# Refining a minibinder against a bacterial MerR family regulator

The surface this minibinder covers belongs to a bacterial transcriptional regulator of the MerR family. It combines a helical face, where valine and tyrosine side chains lie among basic ones, with a neighbouring loop rich in arginine.

Target sequence: MKVKIGELAKMTGCQVVTIRYYEKEGLLKRPERTERNYRLYGEEDMARLRFIRHCRQHGMSLDEIRTLLVYSDHPTGSCEWINALIRKHIEAVEQQIRDLEHLKAHLESLYHTCDGSREGGCGILKSLIDGGNCLYCQARQRRAGQEHP

Starting binder sequence, 92 residues: GAEEVFRRLRAEFQRIMRRHRDADTPEELNAFYEDMGDFKDRFVDSLEALGVSEEAIDRFVDELEEVVEEVSYAKLGRIAADPEAFADLLAQ

A model of the two together, with the target as the first chain:
Amino acid sequence: MKVKIGELAKMTGCQVVTIRYYEKEGLLKRPERTERNYRLYGEEDMARLRFIRHCRQHGMSLDEIRTLLVYSDHPTGSCEWINALIRKHIEAVEQQIRDLEHLKAHLESLYHTCDGSREGGCGILKSLIDGGNCLYCQARQRRAGQEHP
Amino acid sequence: GAEEVFRRLRAEFQRIMRRHRDADTPEELNAFYEDMGDFKDRFVDSLEALGVSEEAIDRFVDELEEVVEEVSYAKLGRIAADPEAFADLLAQ
């Protein structure tokens, strides 16, 4: 399946201008000549763009990404520093997974603490800051109506 | 006739180029690419309706794309040289 650049942008969450920049810099191959005069992108282009975007999200520079893409396109036998770079990326992804697991657990705690029928407006943002306690509920227990900010 | 169609297409192209002459930001350059994408569609449709061969249409589109790249790549280079604009370019 081949798509135009606008559809590629929508499917990958990239702006057209960003895709064009990656083409200019050689990170993304120039698309094959069009059937009916358009730049067309296939599954390989989509996967490559998603890889670049993912690496950027984990703090990799474009130069580091370029090095990885060159290695992926033409593997050579003895690039130990490339392996170290890949390992650093894996560790960053693992940390992001752990962070998301902690966020999930925190949200589950809030769900079980603040019943929408009792405190539908109880300060969820403040609870996240305070590790799951509802500060609005606590303030109301202490002094209702007397402590205005 | 054919003469009127080519005159209209040339005028449309020139208008888009003038509109975006000073595009400097990723957002502005993205708008340029959108306008040119839309123009390419109308360009191909118009030439097909005139009976222009697919081979000739392909050559015209290739030439158009070369101009778009030449103009936009210079602008992308300037965006990449400006740290704030570059961060904006790479953001989603």
């Amino acid at each position: 399946m081949k798509v135009k650049i606008g559809e590629l942008a929508k499917m990958t969450g990239c702006q057209v201008v960003t895709i064009r920049y990656y083409e200019k810099e050689g990170l993304l191959k120039r698309p094959e000549r069009t059937e009916r005069n358009y730049r067309l992108y296939g599954e390989e282009d989509m996967a490559r763009l998603r890889f670049i975007r993912h690496c950027r999200q984990h703090g990799m520079s474009l130069d580091e990404i370029r090095t990885l893409l060159v290695y992926s396109d033409h593997p050579t036998g003895s690039c130990e520093w490339i392996n170290a770079l890949i390992r650093k990326h894996i560790e960053a992804v693992e940390q992001q997974i752990r962070d998301l697991e902690h966020l999930k657990a925190h949200l589950e705690s809030l769900y079980h603490t603040c019943d929408g029928s009792r405190e539908g407006g109880c300060g969820i943002l403040k609870s996240l800051i305070d590790g799951g306690n509802c500060l609005y509920c606590q303030a109301r227990q202490r002094r209702a109506g007397q402590e205005h900010p | 006739g054919a003469e009127e169609v080519f005159r209209r297409l040339r005028a449309e192209f020139q208008r888009i180029m003038r509109r975006h002459r000073d595009a400097d930001t990723p957002e502005e350059l993205n708008a340029f690419y959108e306008d040119m994408g839309d123009f390419k569609d109308r360009f191909v449709d118009s030439l097909e309706a005139l009976g222009v061969s697919e081979e000739a249409i392909d050559r015209f589109v290739d030439e158009l794309e070369e101009v778009v790249e030449e103009v936009s790549y210079a602008k992308l280079g300037r965006i990449a040289a400006d740290p704030e604009a570059f961060a904006d370019l790479l953001a989603q």

At the start, binder helix 2 runs from target V16 and V17 to the loop residues R36, N37 and Y38. Helix 3 faces target R20, K24, R30, R33 and R39, while helix 4 rests on target V17, Y21 and L62.

All structures and binding effects described here are computed predictions, and none is measured. Each design is compared with the template, the best binder so far, and every change is to a binder residue.

## Design 1: E48D+A80V

With E48D+A80V, the modelled interaction gets much weaker. In the template, binder E48 forms a salt bridge with target R36, and binder A80 sits against target Y21. Aspartate keeps the charge but shortens its reach, while branched valine may crowd the tyrosine. The variant has no reliable pose, so neither explanation can be checked.

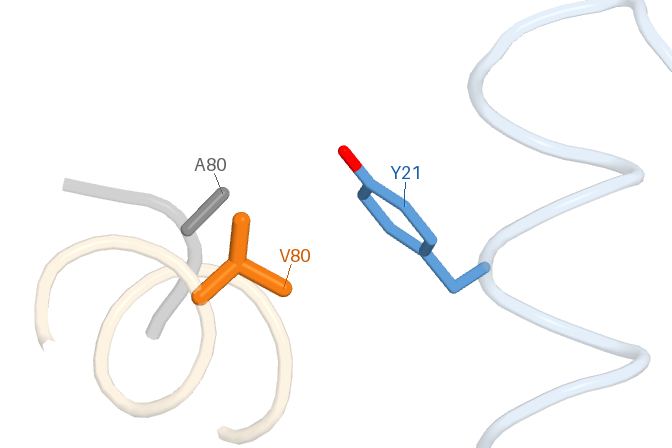
A80V beside target Y21, with the old side chain in gray, the new one in orange and the target in blue. These views use one predicted model apiece and draw its polar contacts as dashes; some don't hold up in repeat predictions, and the text doesn't count them.

## Design 2: V61M+E65R+E69S+A80G

V61M+E65R+E69S+A80G greatly weakens the modelled interaction, leaving the binder's placement uncertain. Template E65 pairs with target R20 and R39, and template E69 with target R30 and R39. Reversing one charge and removing the other plausibly turns attraction into repulsion. The contacts of binder V61 and A80, with target N37 and Y21 respectively, may also suffer.

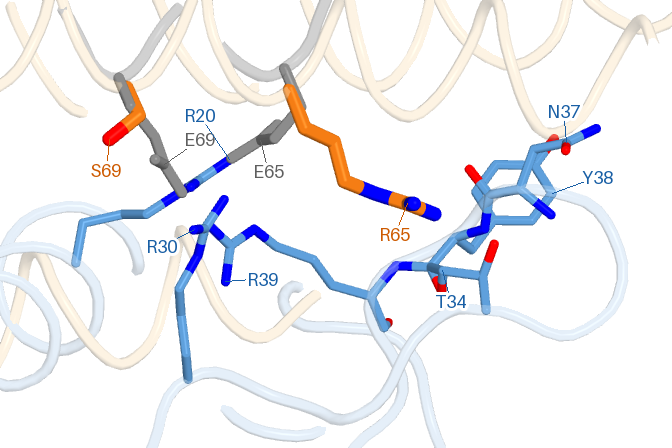
E65R and E69S overlaid on the template pose, near target R20, R30 and R39.

## Design 3: N30G+Y33R+D58Y+L76M

After N30G+Y33R+D58Y+L76M, the modelled interaction is far weaker, and no dependable pose emerges. Binder N30 normally hydrogen bonds to the backbone of target V16 and V17, while binder Y33 covers those valines and target R20. Glycine lacks the amide side chain, and arginine would bring positive charge toward R20. The other changes alter residues touching target N37, Y21 and K24, so the cause may be shared.

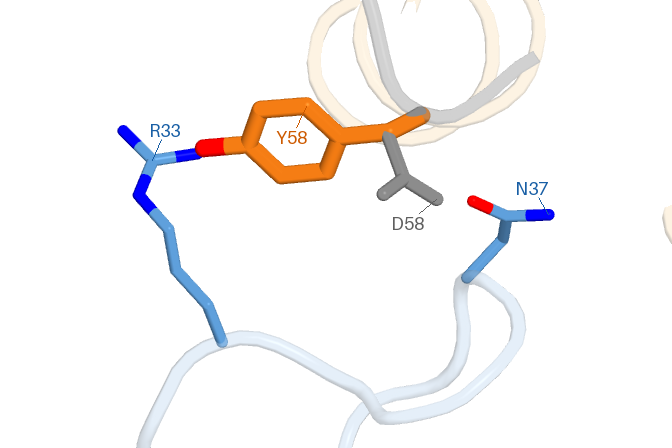
D58Y overlaid on the template pose, with target R33 and N37.

## Design 4: N30V+E65D

The pair N30V+E65D makes the modelled interaction much weaker. Valine cannot reproduce the side-chain hydrogen bonds from binder N30 to the target backbone, and aspartate at binder position 65 may fall short of target R20 and R39. Both ideas rest on the template, because the variant cannot be placed reliably.

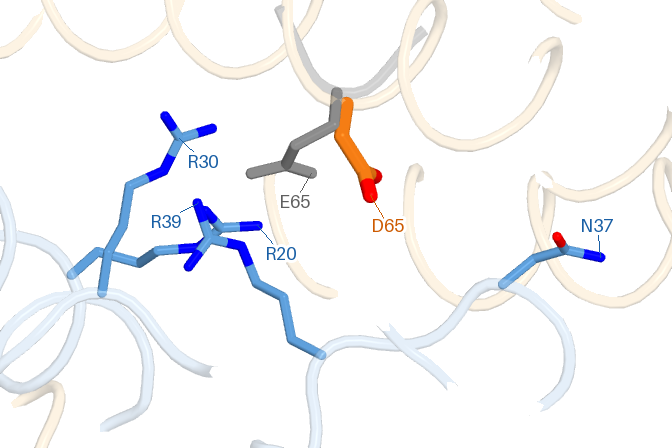
E65D superimposed on the template pose, among target R20, R30, N37 and R39.

## Design 5: N30R+E69R+Y73L+L76M

N30R+E69R+Y73L+L76M gives a far weaker modelled interaction, again without a trustworthy pose. A long arginine replaces the compact amide of binder N30, and another replaces the acid that pairs with target R30 and R39. Poor fit and charge repulsion are reasonable guesses, although replacing binder Y73 and L76 could also disturb the packing around target K24.

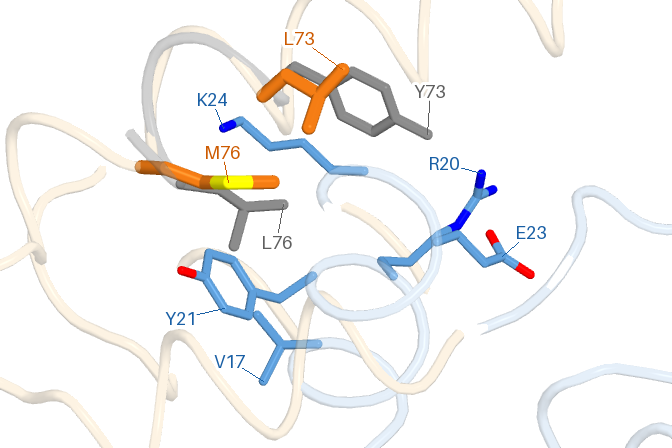
L76M and Y73L laid over the template pose, near target R20, Y21 and K24.

## Design 6: G77D+Q92N

With G77D+Q92N, the modelled interaction gets stronger, and this design becomes the template. Binder G77 only grazes target K24, whereas D77 forms a salt bridge with it, despite lying near the negative charge of target E25. At the binder's C terminus, Q92 rests on target R53, while N92 lies against target Q15 and makes a backbone-to-backbone hydrogen bond with it. Either change could outweigh the lost contact between binder L76 and target R20.

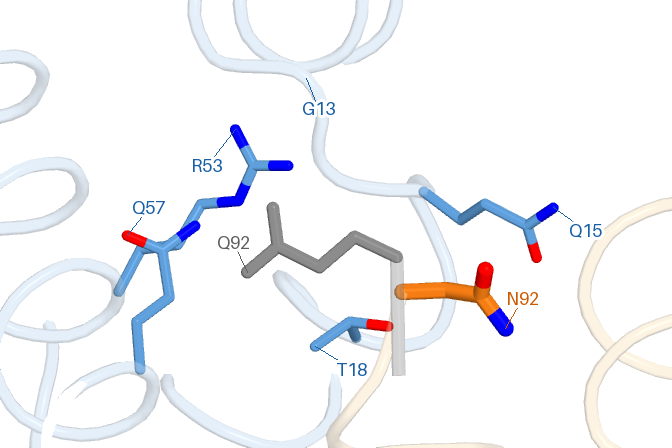
Q92N with target G13, Q15, T18, R53 and Q57.

## Design 7: E48H+D88R

E48H+D88R strengthens the modelled interaction, and both changes enter the template. Binder E48 by now makes only marginal contact with target R36. Histidine instead hydrogen bonds to the backbone of R36 and to target N37, and binder D41 and V44 gain packing nearby. Some contacts made by binder L89 and N92 are lost. Position 88 has no persistent target contact before or after, so histidine is the likelier contributor, though it is not tested alone.

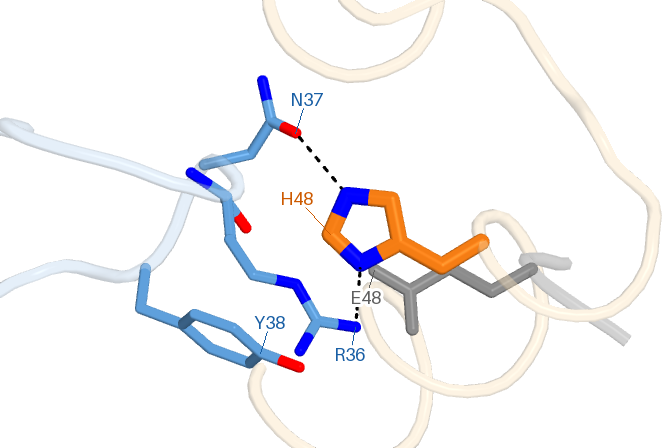
E48H beside target R36, N37 and Y38.

## Design 8: N30Q+Y33R+D45T+L89Y

Under N30Q+Y33R+D45T+L89Y, the modelled interaction becomes much weaker and the pose unreliable. Glutamine retains the amide of binder N30, but its extra length may misalign the hydrogen bonds. Arginine again replaces the ring beside target R20. Also at risk are the hydrogen bond from binder D45 to target Y38 and the fit of binder L89 against target V17 and Y21.

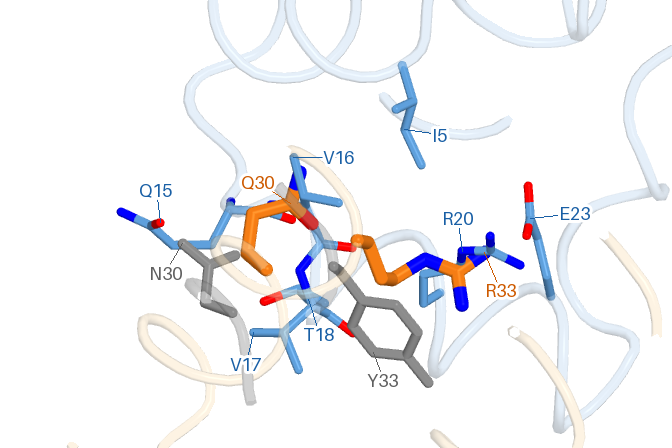
N30Q and Y33R overlaid on the template pose, with target Q15, V16, V17 and R20.

## Design 9: D45E+E54S

D45E+E54S leaves the modelled interaction about the same, so the template stays. The longer acid at binder position 45 loses the hydrogen bond to target Y38. Serine at 54 keeps that position's backbone hydrogen bond to target N37 and adds a side-chain bond. These effects may roughly cancel.

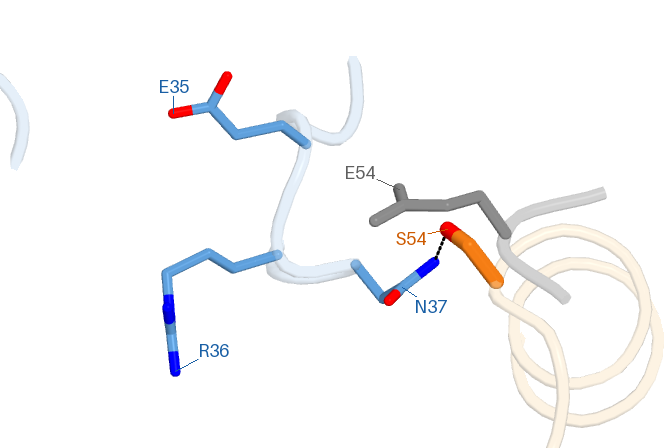
E54S next to target E35, R36 and N37.

## Design 10: K40R+E69D

With K40R+E69D, the modelled interaction is essentially unchanged, and neither change is kept. Both preserve charge, and the contacts follow suit: binder position 40 still holds a positive group near target R20, and position 69 still forms a salt bridge with target R30.

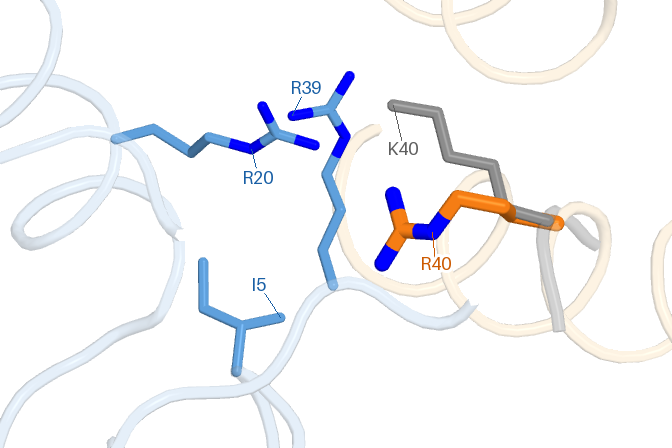
K40R with target I5, R20 and R39.

## Design 11: V44P+D45E+A80I+N92K

V44P+D45E+A80I+N92K weakens the modelled interaction sharply. Binder positions 44 and 45 let go of the target loop at N37 and Y38, and binder E65 loses its salt bridge to target R20. Proline lacks the backbone NH that a helix uses, so distortion of helix 2 is a plausible cause. Binder I80 still touches target Y21 and now reaches K24, while binder K92 stays against target Q15 without the backbone bond to T18.

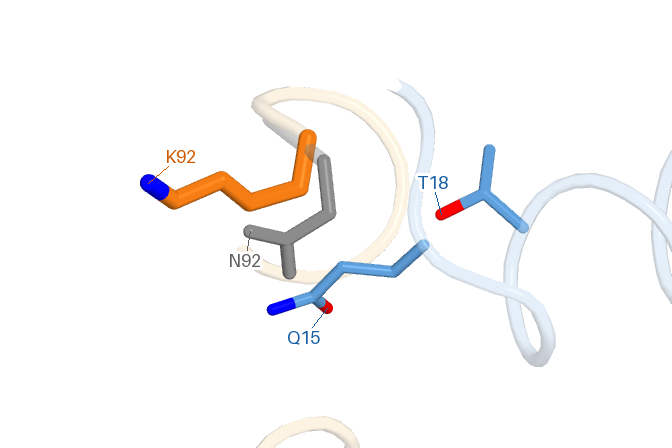
N92K beside target Q15 and T18.

## Design 12: E69D+D82G

E69D+D82G makes the modelled interaction weaker. The contacts do not readily explain this: binder D69 pairs with target R20 and R39 as well as R30, and position 82 has no lasting target contact in either form. Since E69D is tolerated in design 10, suspicion falls on the glycine, which may loosen the loop before helix 4. Binder D41 and V44 also lose some packing, though other contacts appear.

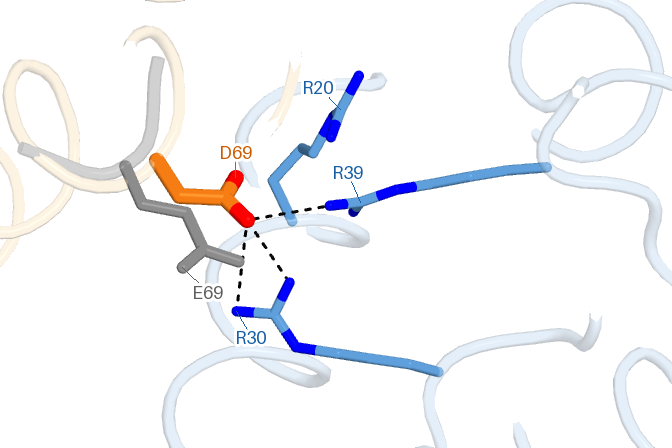
E69D among target R20, R30 and R39.

## Design 13: H48Y+N92W

Following H48Y+N92W, the modelled interaction gets weaker. Tyrosine loses the hydrogen bonds that binder H48 makes to target R36 and N37, suggesting that this site needs more than just an aromatic ring. Tryptophan at binder position 92 lies against target Q15 and V17, and its backbone bonds to target R53 in place of T18. That rearrangement could carry a cost too.

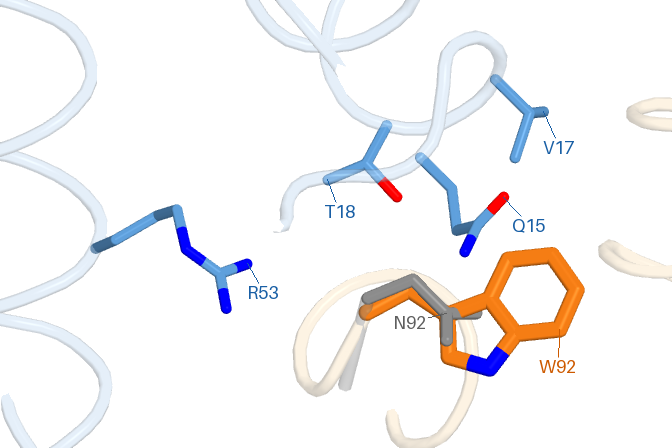
N92W with target Q15, V17, T18 and R53.

## Design 14: Y33E+N92Q

Y33E+N92Q yields a much weaker modelled interaction. Binder E33 still touches target V16 and V17 and even adds a salt bridge to R20, but binder N30 loses its bond to the backbone of target V16. A carboxylate may be a poor substitute for a ring beside these valines. Meanwhile, binder Q92 only brushes target Q15 and T18, which N92 contacts steadily.

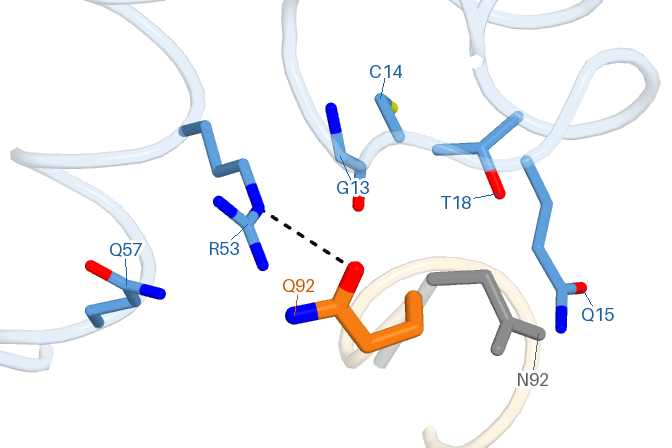
Q92, from N92Q, near target G13, C14, Q15, T18 and R53.

## Design 15: V44I+E54S+D58N+V61M

V44I+E54S+D58N+V61M makes the modelled interaction stronger, and the whole set is carried forward. Binder I44 keeps the packing on target N37 and Y38 with a larger side chain, and binder S54 adds hydrogen bonds to target N37 and the backbone of E35. Binder N58 preserves the bond to N37, while M61 only skims target R33. Elsewhere, binder E65 trades target R20 for R30 and R33. A better fit around the loop seems likely, but no single change earns the credit, and E54S brings no net gain alongside D45E in design 9.

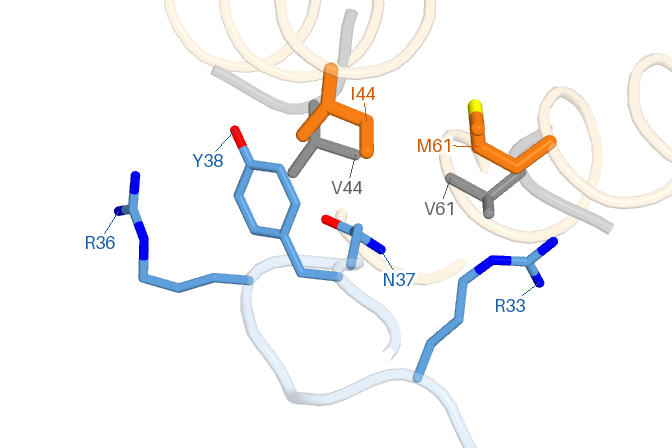
V44I and V61M with target R33, R36, N37 and Y38.

## Design 16: Y33E+D62S+Y73F+N92Q

With Y33E+D62S+Y73F+N92Q, the modelled interaction weakens, and the template is retained. D62S removes a salt bridge to target R33. Y73F keeps the packing on target K24 but deletes the hydroxyl that bonds to target R30. Binder Q92 leaves target Q15 and T18 for R53. Binder E33 again pairs with target R20, which apparently cannot make up for the losses.

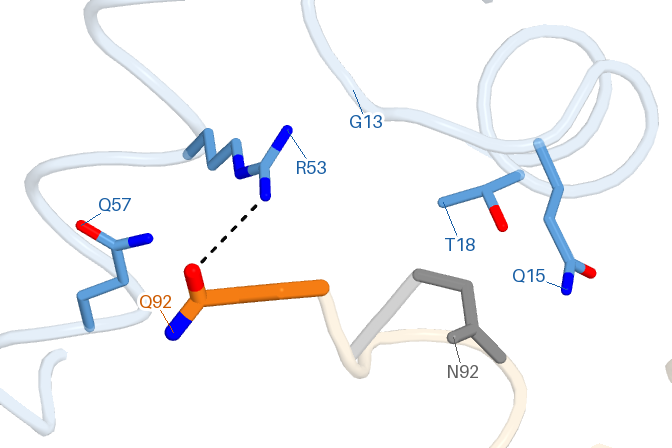
N92Q with target G13, Q15, T18, R53 and Q57.

## The resulting binder

Design 15 is the best overall, with a modelled interaction far stronger than the starting binder's and a confidently predicted interface. It carries V44I+E48H+E54S+D58N+V61M+G77D+D88R+Q92N.

Final sequence: GAEEVFRRLRAEFQRIMRRHRDADTPEELNAFYEDMGDFKDRFIDSLHALGVSSEAINRFMDELEEVVEEVSYAKLDRIAADPEAFARLLAN

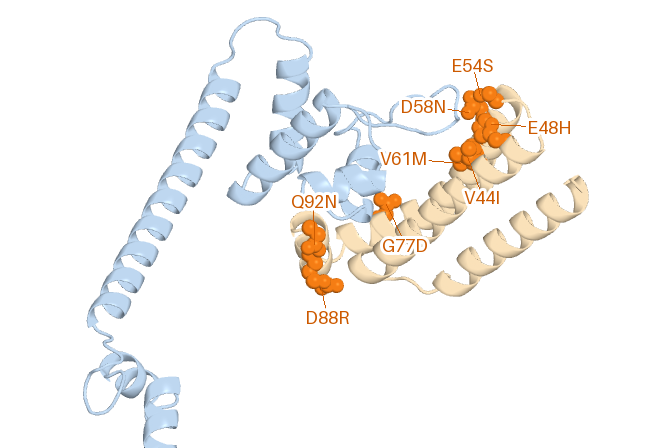
The whole final complex, with the target in pale blue, the binder in pale orange and side chains that differ from the start as orange spheres.

## What this target wants from a binder

On the target's helical face, the predictions favor nonpolar cover edged by compact amides. Binder L29 and Y33 cover target V17, while binder L76, A80, F86, L89 and L90 surround target Y21. Asparagine suits binder position 30, where it bonds to the target backbone, and position 92, beside target Q15.

Around the target loop from E35 to Y38, they favor a branched hydrophobic residue at binder position 44 and hydrogen-bonding side chains nearby: D45, H48, S54 and N58. The target's basic residues call for acids, with binder D41 facing K4, binder D62, E65 and E69 facing the cluster of R30, R33 and R39, and binder D77 facing K24.

The predictions disfavor designs that put arginine at binder position 65 or 69, charge at 33 or proline at 44, or that replace N30 or the small A80. Because every design combines changes, these preferences are inferences about individual positions. Judge a new contact together with what is lost around it, since an added salt bridge can accompany weaker predicted binding.